# Designing a minibinder for ribosomal protein uL11

The target is large ribosomal subunit protein uL11 from *Canis lupus familiaris*.

Target sequence: MPPKFDPNEIKVVYLRCTGGEVGATSALAPKIGPLGLSPKKVGDDIAKATGDWKGLRITVKLTIQNRQAQIEVVPSASALIIKALKEPPRDRKKQKNIKHSGNITFDEIVNIARQMRHRSLARELSGTIKEILGTAQSVGCNVDGRHPHDIIDDINSGAVECPAS

Starting binder sequence: NKDFMRLDALWDEIEEAEDDDEDIDFDELYAIVEALGQSDDPDVRSIAPSILELIREKMRRRNQ

Predicted starting complex, target first:
Amino acid sequence: MPPKFDPNEIKVVYLRCTGGEVGATSALAPKIGPLGLSPKKVGDDIAKATGDWKGLRITVKLTIQNRQAQIEVVPSASALIIKALKEPPRDRKKQKNIKHSGNITFDEIVNIARQMRHRSLARELSGTIKEILGTAQSVGCNVDGRHPHDIIDDINSGAVECPAS
Amino acid sequence: NKDFMRLDALWDEIEEAEDDDEDIDFDELYAIVEALGQSDDPDVRSIAPSILELIREKMRRRNQ
């Protein structure tokens, strides 16, 4: 049984998992077992907390204190775009690759950029918007019926105006 | 934070990489992640160790 001599200490652990699924217990157990937590229970809690992200690779933040783990999903830009498209999750079988071919509005891109603002490298929201458009290009979807790169070019030239905040 | 997004993206790339992929320089990636992990941002400091451990695991498997 691992020692628990500092229950008030806050430990933060970041993990990658597939939404709705329990990650490998062997990777989780060394991180949380010494803190007095059940790897199985924490794994089940992660699967429950990530249910809205089924089939997507996502980052999960565990905040551990007093032998309890709080679980926060840290969605990537690609995960937010795919969820906004309302397409079914990608099949996990390695022999199937599903490209998303839907369309998302520029307003939805701006909303995603606002959600990601605190994690963005950009000085202004327009830079964050261009980052999200780059991700939309990688996902393979259109924005307002246009290729995302064309919108990036219009932002750079001033033809498309972005909100300041 | 900008360093957090870089580390999260690197985590994706490292996870997708095969352990024995000769085109991937895990030593270089380790140095990059280690440098980024010297941040004053507690979230960046917390995510970097998880990535470093993954890199060490892949390097160990490659060298077996």

All structures and binding outcomes here are computed, not measured.

## The strand surface around target Tyr14 and Arg16

Design 1 changes Trp11 to Ile and Asp43 to Met in the starting binder, our first reference. Predicted call: worse. In the reference, Trp11 lies against target Tyr14, Leu15 and Arg16, while Asp43 hydrogen-bonds to target Tyr14 and pairs with target Lys61. The variant cannot be placed reliably, so we can only infer that the broad ring, the charge or both are missed.

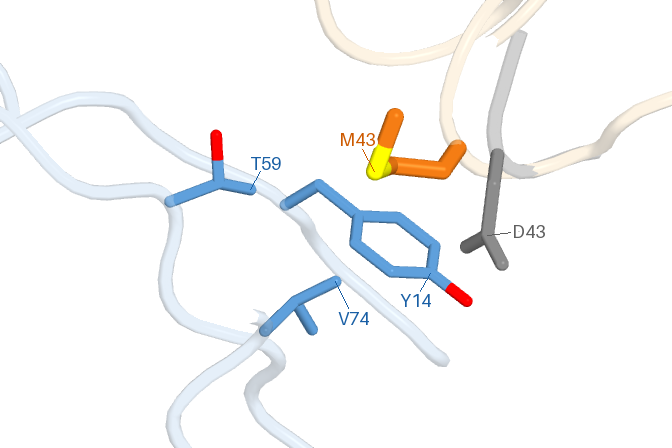
Asp43 to Met near target Tyr14, Thr59 and Val74 (blue), with the old side chain gray, the new one orange and the old binder overlaid on the new pose. Dashes in these pictures mark polar contacts in a single prediction; the text counts only contacts that most of the models share.

In design 2, changing Phe4 to Tyr and Asp43 to Trp disfavors predicted binding. Phe4 normally nestles among target Tyr14, Val74 and Arg119. An added hydroxyl may fit poorly there, and tryptophan cannot replace the salt bridge at 43, but no dependable pose supports either explanation.

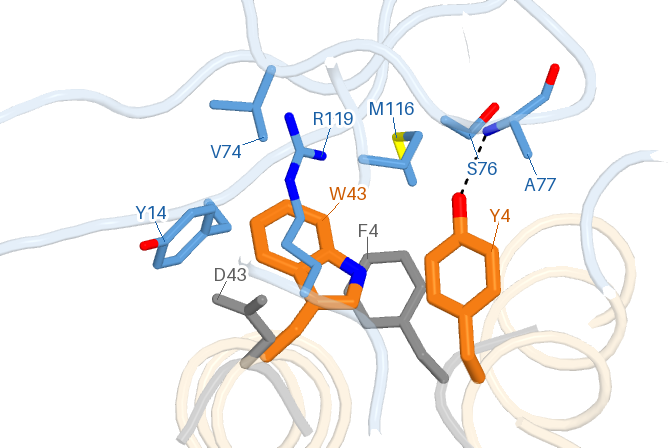
Phe4 to Tyr and Asp43 to Trp near target Tyr14, Val74 and Arg119, with the old binder overlaid.

With Glu15 to Trp and Ser46 to Lys in place, design 3 is predicted to underperform the reference. Glu15 forms salt bridges with target Arg16 and Arg57, and Ser46 touches target Val12 and Tyr14. The new arrangement is uncertain, but both changes make the binder more positive, plausibly a drawback against this basic surface.

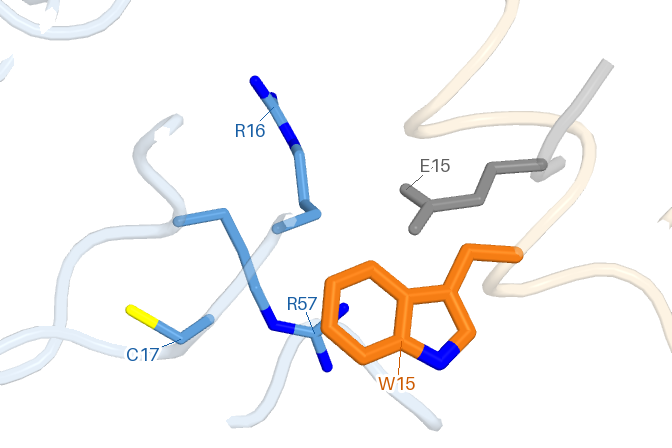
Glu15 to Trp beside target Arg16, Cys17 and Arg57.

Under Asn1 to Phe and Trp11 to Glu, in design 4, predicted affinity goes down. Asn1 only grazes target His118 and Arg119, whereas Trp11 covers three target strand residues. Losing that ring seems the likelier cause, though the changes come together and yield no trustworthy pose.

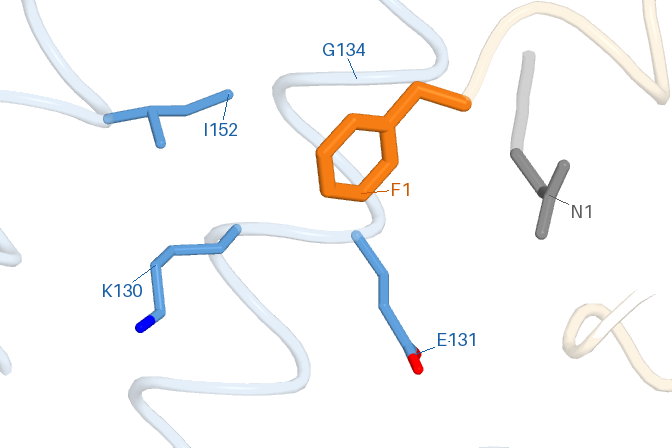
Asn1 to Phe near target Lys130, Glu131 and Ile152, with the old binder overlaid.

## The polar positions of binder helix 1

Design 5 changes Asp8 to Trp and Glu15 to Ala. Predicted call: far worse. In the reference both acids pair with target Arg16, and Asp8 also hydrogen-bonds to target Thr59. Removing two charges while adding bulk may spoil this polar patch, although the variant's placement is unresolved.

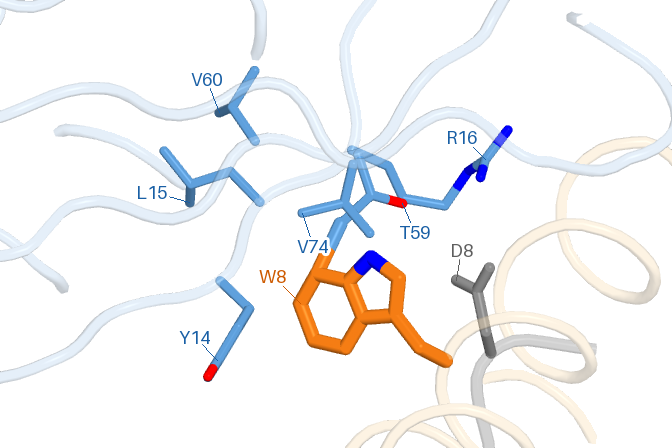
Asp8 to Trp among target Tyr14, Arg16, Thr59 and Val74.

In design 6, changing Asp8 to Gln and Glu15 to Gln has a roughly neutral influence on predicted binding. Both positions lose their salt bridges, and binder Glu53 loses its own with target Lys31. However, Gln8 hydrogen-bonds to the backbone of target Val74 and touches target Ser76, which also gains a hydrogen bond from binder Asp12. These gains may offset the losses. The reference stays.

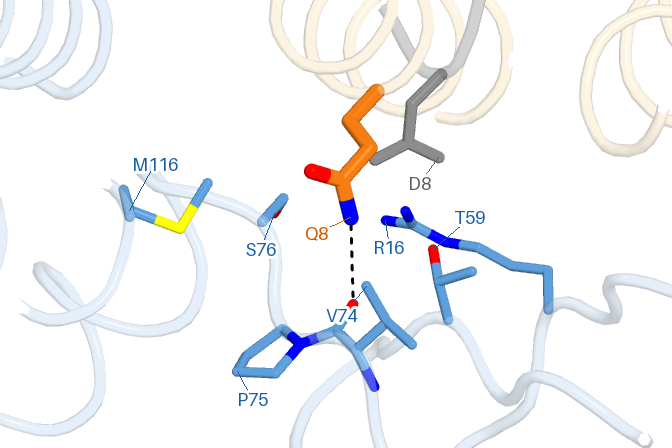
Asp8 to Gln near target Arg16, Val74 and Ser76.

With Asp12 to Glu and Glu15 to Asp in place, design 7 is predicted to outbind the reference. The longer Glu12 rests against target Arg16 instead of forming a salt bridge, and hydrogen-bonds to target Ser76 and Ser78. The shorter Asp15 keeps both arginine partners. Binder Trp11 adds contact with target Thr59, while binder Asp8 loses its salt bridge. Charge is unchanged, suggesting that reach matters. This design becomes the reference.

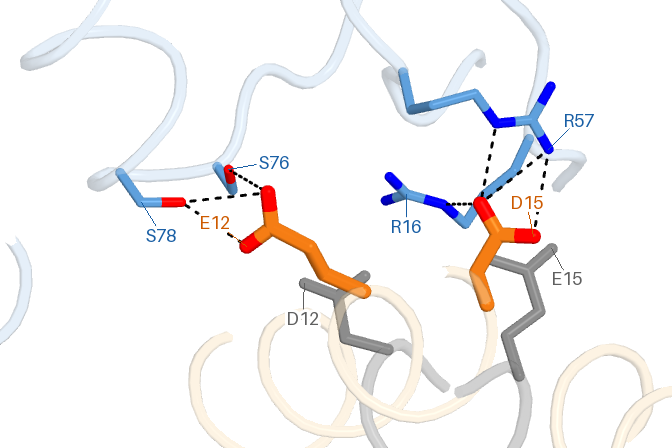
Asp12 to Glu and Glu15 to Asp with target Arg16, Arg57, Ser76 and Ser78.

Under Asn1 to Val and Asp8 to Thr, in design 8, predicted affinity holds about steady. Val1 settles against target Arg119, Ser120 and Leu121, but Thr8 gives up the hydrogen bond to target Thr59 and finds no lasting partner. Gains and losses may cancel, and neither change is kept.

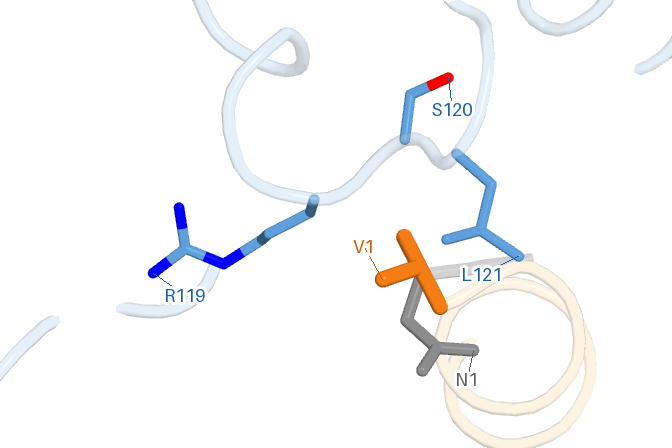
Asn1 to Val beside target Arg119, Ser120 and Leu121.

## Binder helices 1 and 3 together

Design 9 changes Asp15 to Met and Asp43 to Ala. Predicted call: far worse. Methionine cannot form the salt bridges to target Arg16 and Arg57, nor alanine the hydrogen bond to target Tyr14. No reliable pose emerges, but losing polar contacts on two helices at once could explain the drop.

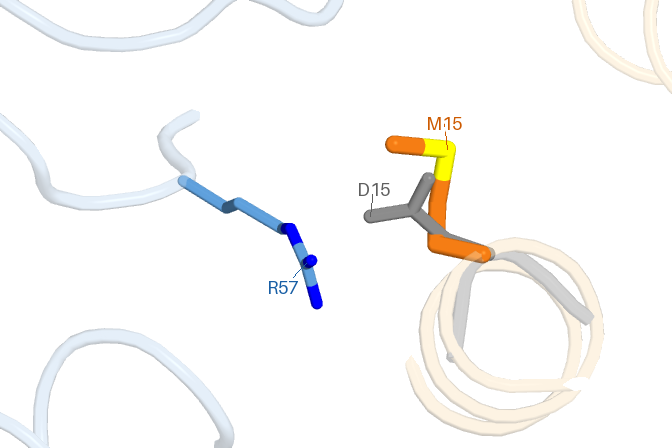
Asp15 to Met near target Arg57, with the old binder overlaid.

In design 10, changing Asp8 to Gln and Ile47 to Leu favors predicted binding. Position 8 trades its hydrogen bond with target Thr59 for one to the Val74 backbone, again touching target Ser76. Leu47 lies against target Tyr14, as isoleucine does. Binder Glu12 and Asp43 gain salt bridges with target Arg16 and Arg119, respectively. Neither change can be credited alone, and both enter the new reference.

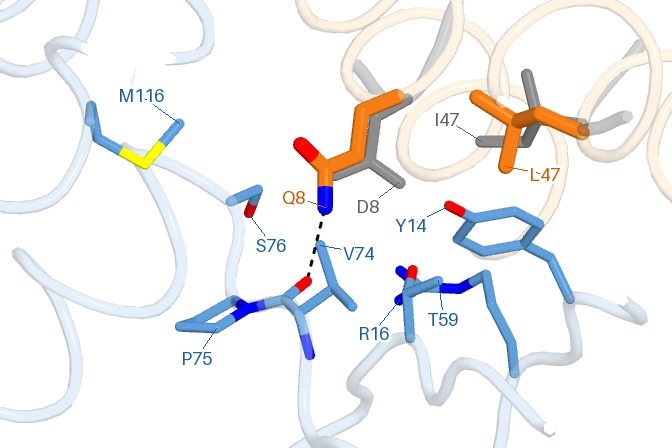
Asp8 to Gln and Ile47 to Leu with target Tyr14, Thr59, Val74 and Ser76.

## The binder's N-terminus and target Arg119

With Asn1 to Glu and Lys2 to Glu in place, design 11 is predicted to fall short of the reference. Both original loop residues touch target Leu121, and Asn1 shares a backbone hydrogen bond with target Arg119. The glutamates instead sit by target Ser120 and Ala122, and the two newly gained salt bridges disappear. Extra negative charge apparently does not help everywhere.

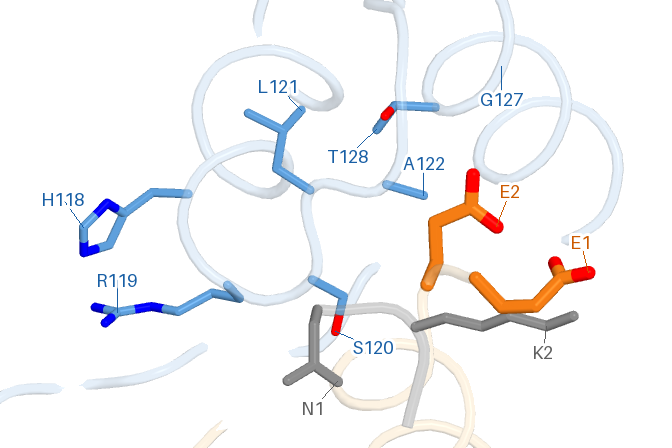
Asn1 to Glu and Lys2 to Glu near target Arg119, Ser120, Leu121 and Ala122.

Under Lys2 to Tyr and Phe4 to Gln, in design 12, predicted affinity goes down sharply. Tyr2 retains contact with target Leu121 and adds a backbone hydrogen bond to target Arg119. Gln4 still touches that arginine but leaves target Tyr14 and Val74. The loss of nonpolar packing at position 4 is the more plausible cause.

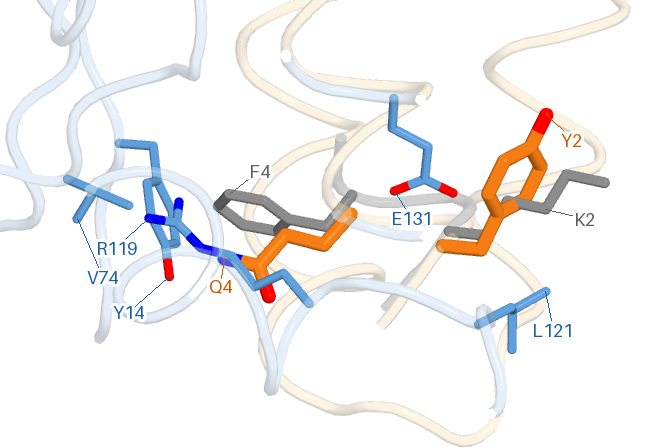
Lys2 to Tyr and Phe4 to Gln with target Tyr14, Val74, Arg119 and Leu121.

Design 13 changes Phe4 to His and Glu53 to Gln. Predicted call: worse. His4 replaces the phenyl ring's packing with a hydrogen bond to target Tyr14. On helix 3, Gln53 reduces the salt bridge with target Lys31 to a hydrogen bond. Either exchange could be costly, as could binder Asp43 losing its bonds to target Tyr14 and Arg119.

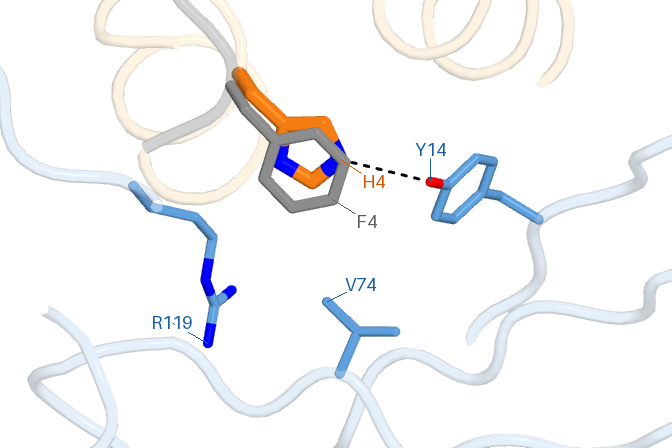
Phe4 to His among target Tyr14, Val74 and Arg119.

In design 14, changing Lys2 to Arg and Gln8 to Leu disfavors predicted binding. Arg2 loses touch with target Leu121. Leu8 leans on target Thr59 and Val74, but its side chain cannot hydrogen-bond to the backbone there. Binder Phe4 and Met5 also lose contact with target Arg119, suggesting that the start of helix 1 sits less snugly.

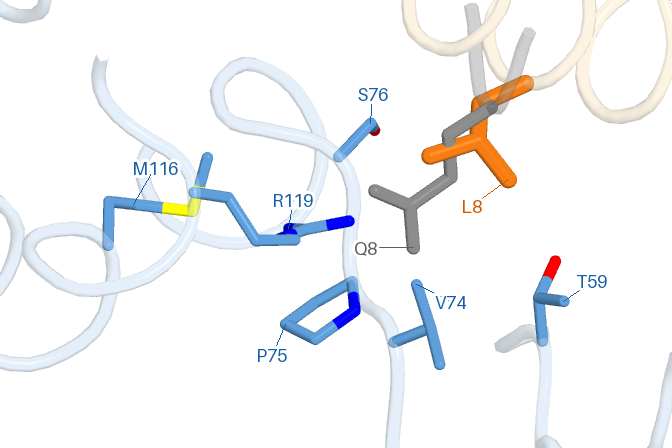
Gln8 to Leu near target Thr59, Val74 and Ser76.

## Binder helix 3 along the target strand

With Ser46 to Asn and Leu54 to Phe in place, design 15 is predicted to outbind the reference by a wide margin. Asn46 keeps contact with target Val12 but not Tyr14. Whereas Leu54 has no stable partner, Phe54 reaches target Arg16, whose flat, charged group can suit an aromatic ring. Binder Gln8 adds a hydrogen bond to the backbone of target Pro75, and binder Glu57 pairs with target Lys31. These gains seem to outweigh polar contacts lost by binder Glu12 and Asp43, though the two changes cannot be separated. Both are kept.

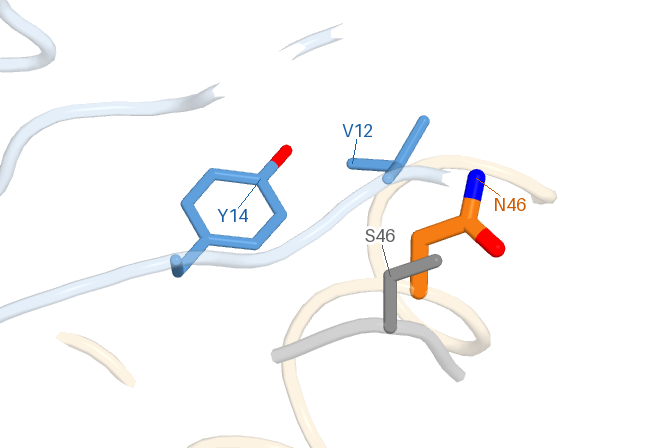
Ser46 to Asn beside target Val12 and Tyr14.

## The whole interface

Design 15 is the best overall, with a confidently modelled interface and far better predicted binding than the start. It combines Asp8 to Gln, Asp12 to Glu, Glu15 to Asp, Ser46 to Asn, Ile47 to Leu and Leu54 to Phe.

Final sequence: NKDFMRLQALWEEIDEAEDDDEDIDFDELYAIVEALGQSDDPDVRNLAPSILEFIREKMRRRNQ

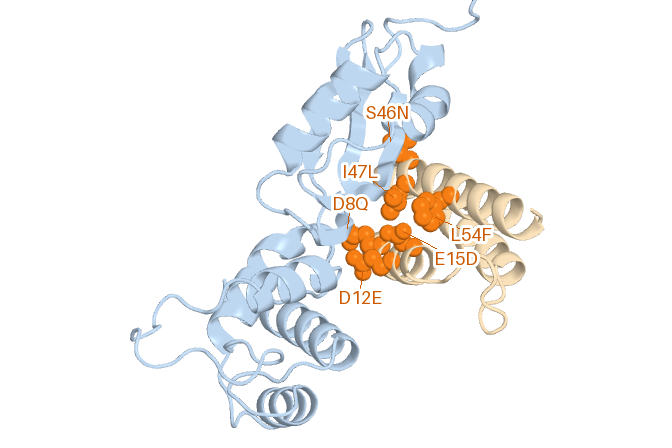
The final complex, with the target pale blue, the binder pale orange and side chains that differ from the start as orange spheres.

The predictions favor a binder that covers target Tyr14 and Arg16 with large nonpolar side chains: Phe4, Trp11, Leu47 and Phe54. Around these, they favor polar groups of suitable reach: Gln8 for the target backbone at Val74 and Pro75, Glu12 for target Ser76 and Ser78, and Asp15 for target Arg16 and Arg57. On helix 3, Asp43 and Glu57 meet target Arg119 and Lys31, while Asn46 sits against target Val12.

They argue against more polar replacements for binder Phe4, removing the ring at 11, hydrophobic residues at 8, 15 or 43, lysine at 46, and paired acids at 1 and 2. Because every design changes two residues at once, each single-position preference remains an inference.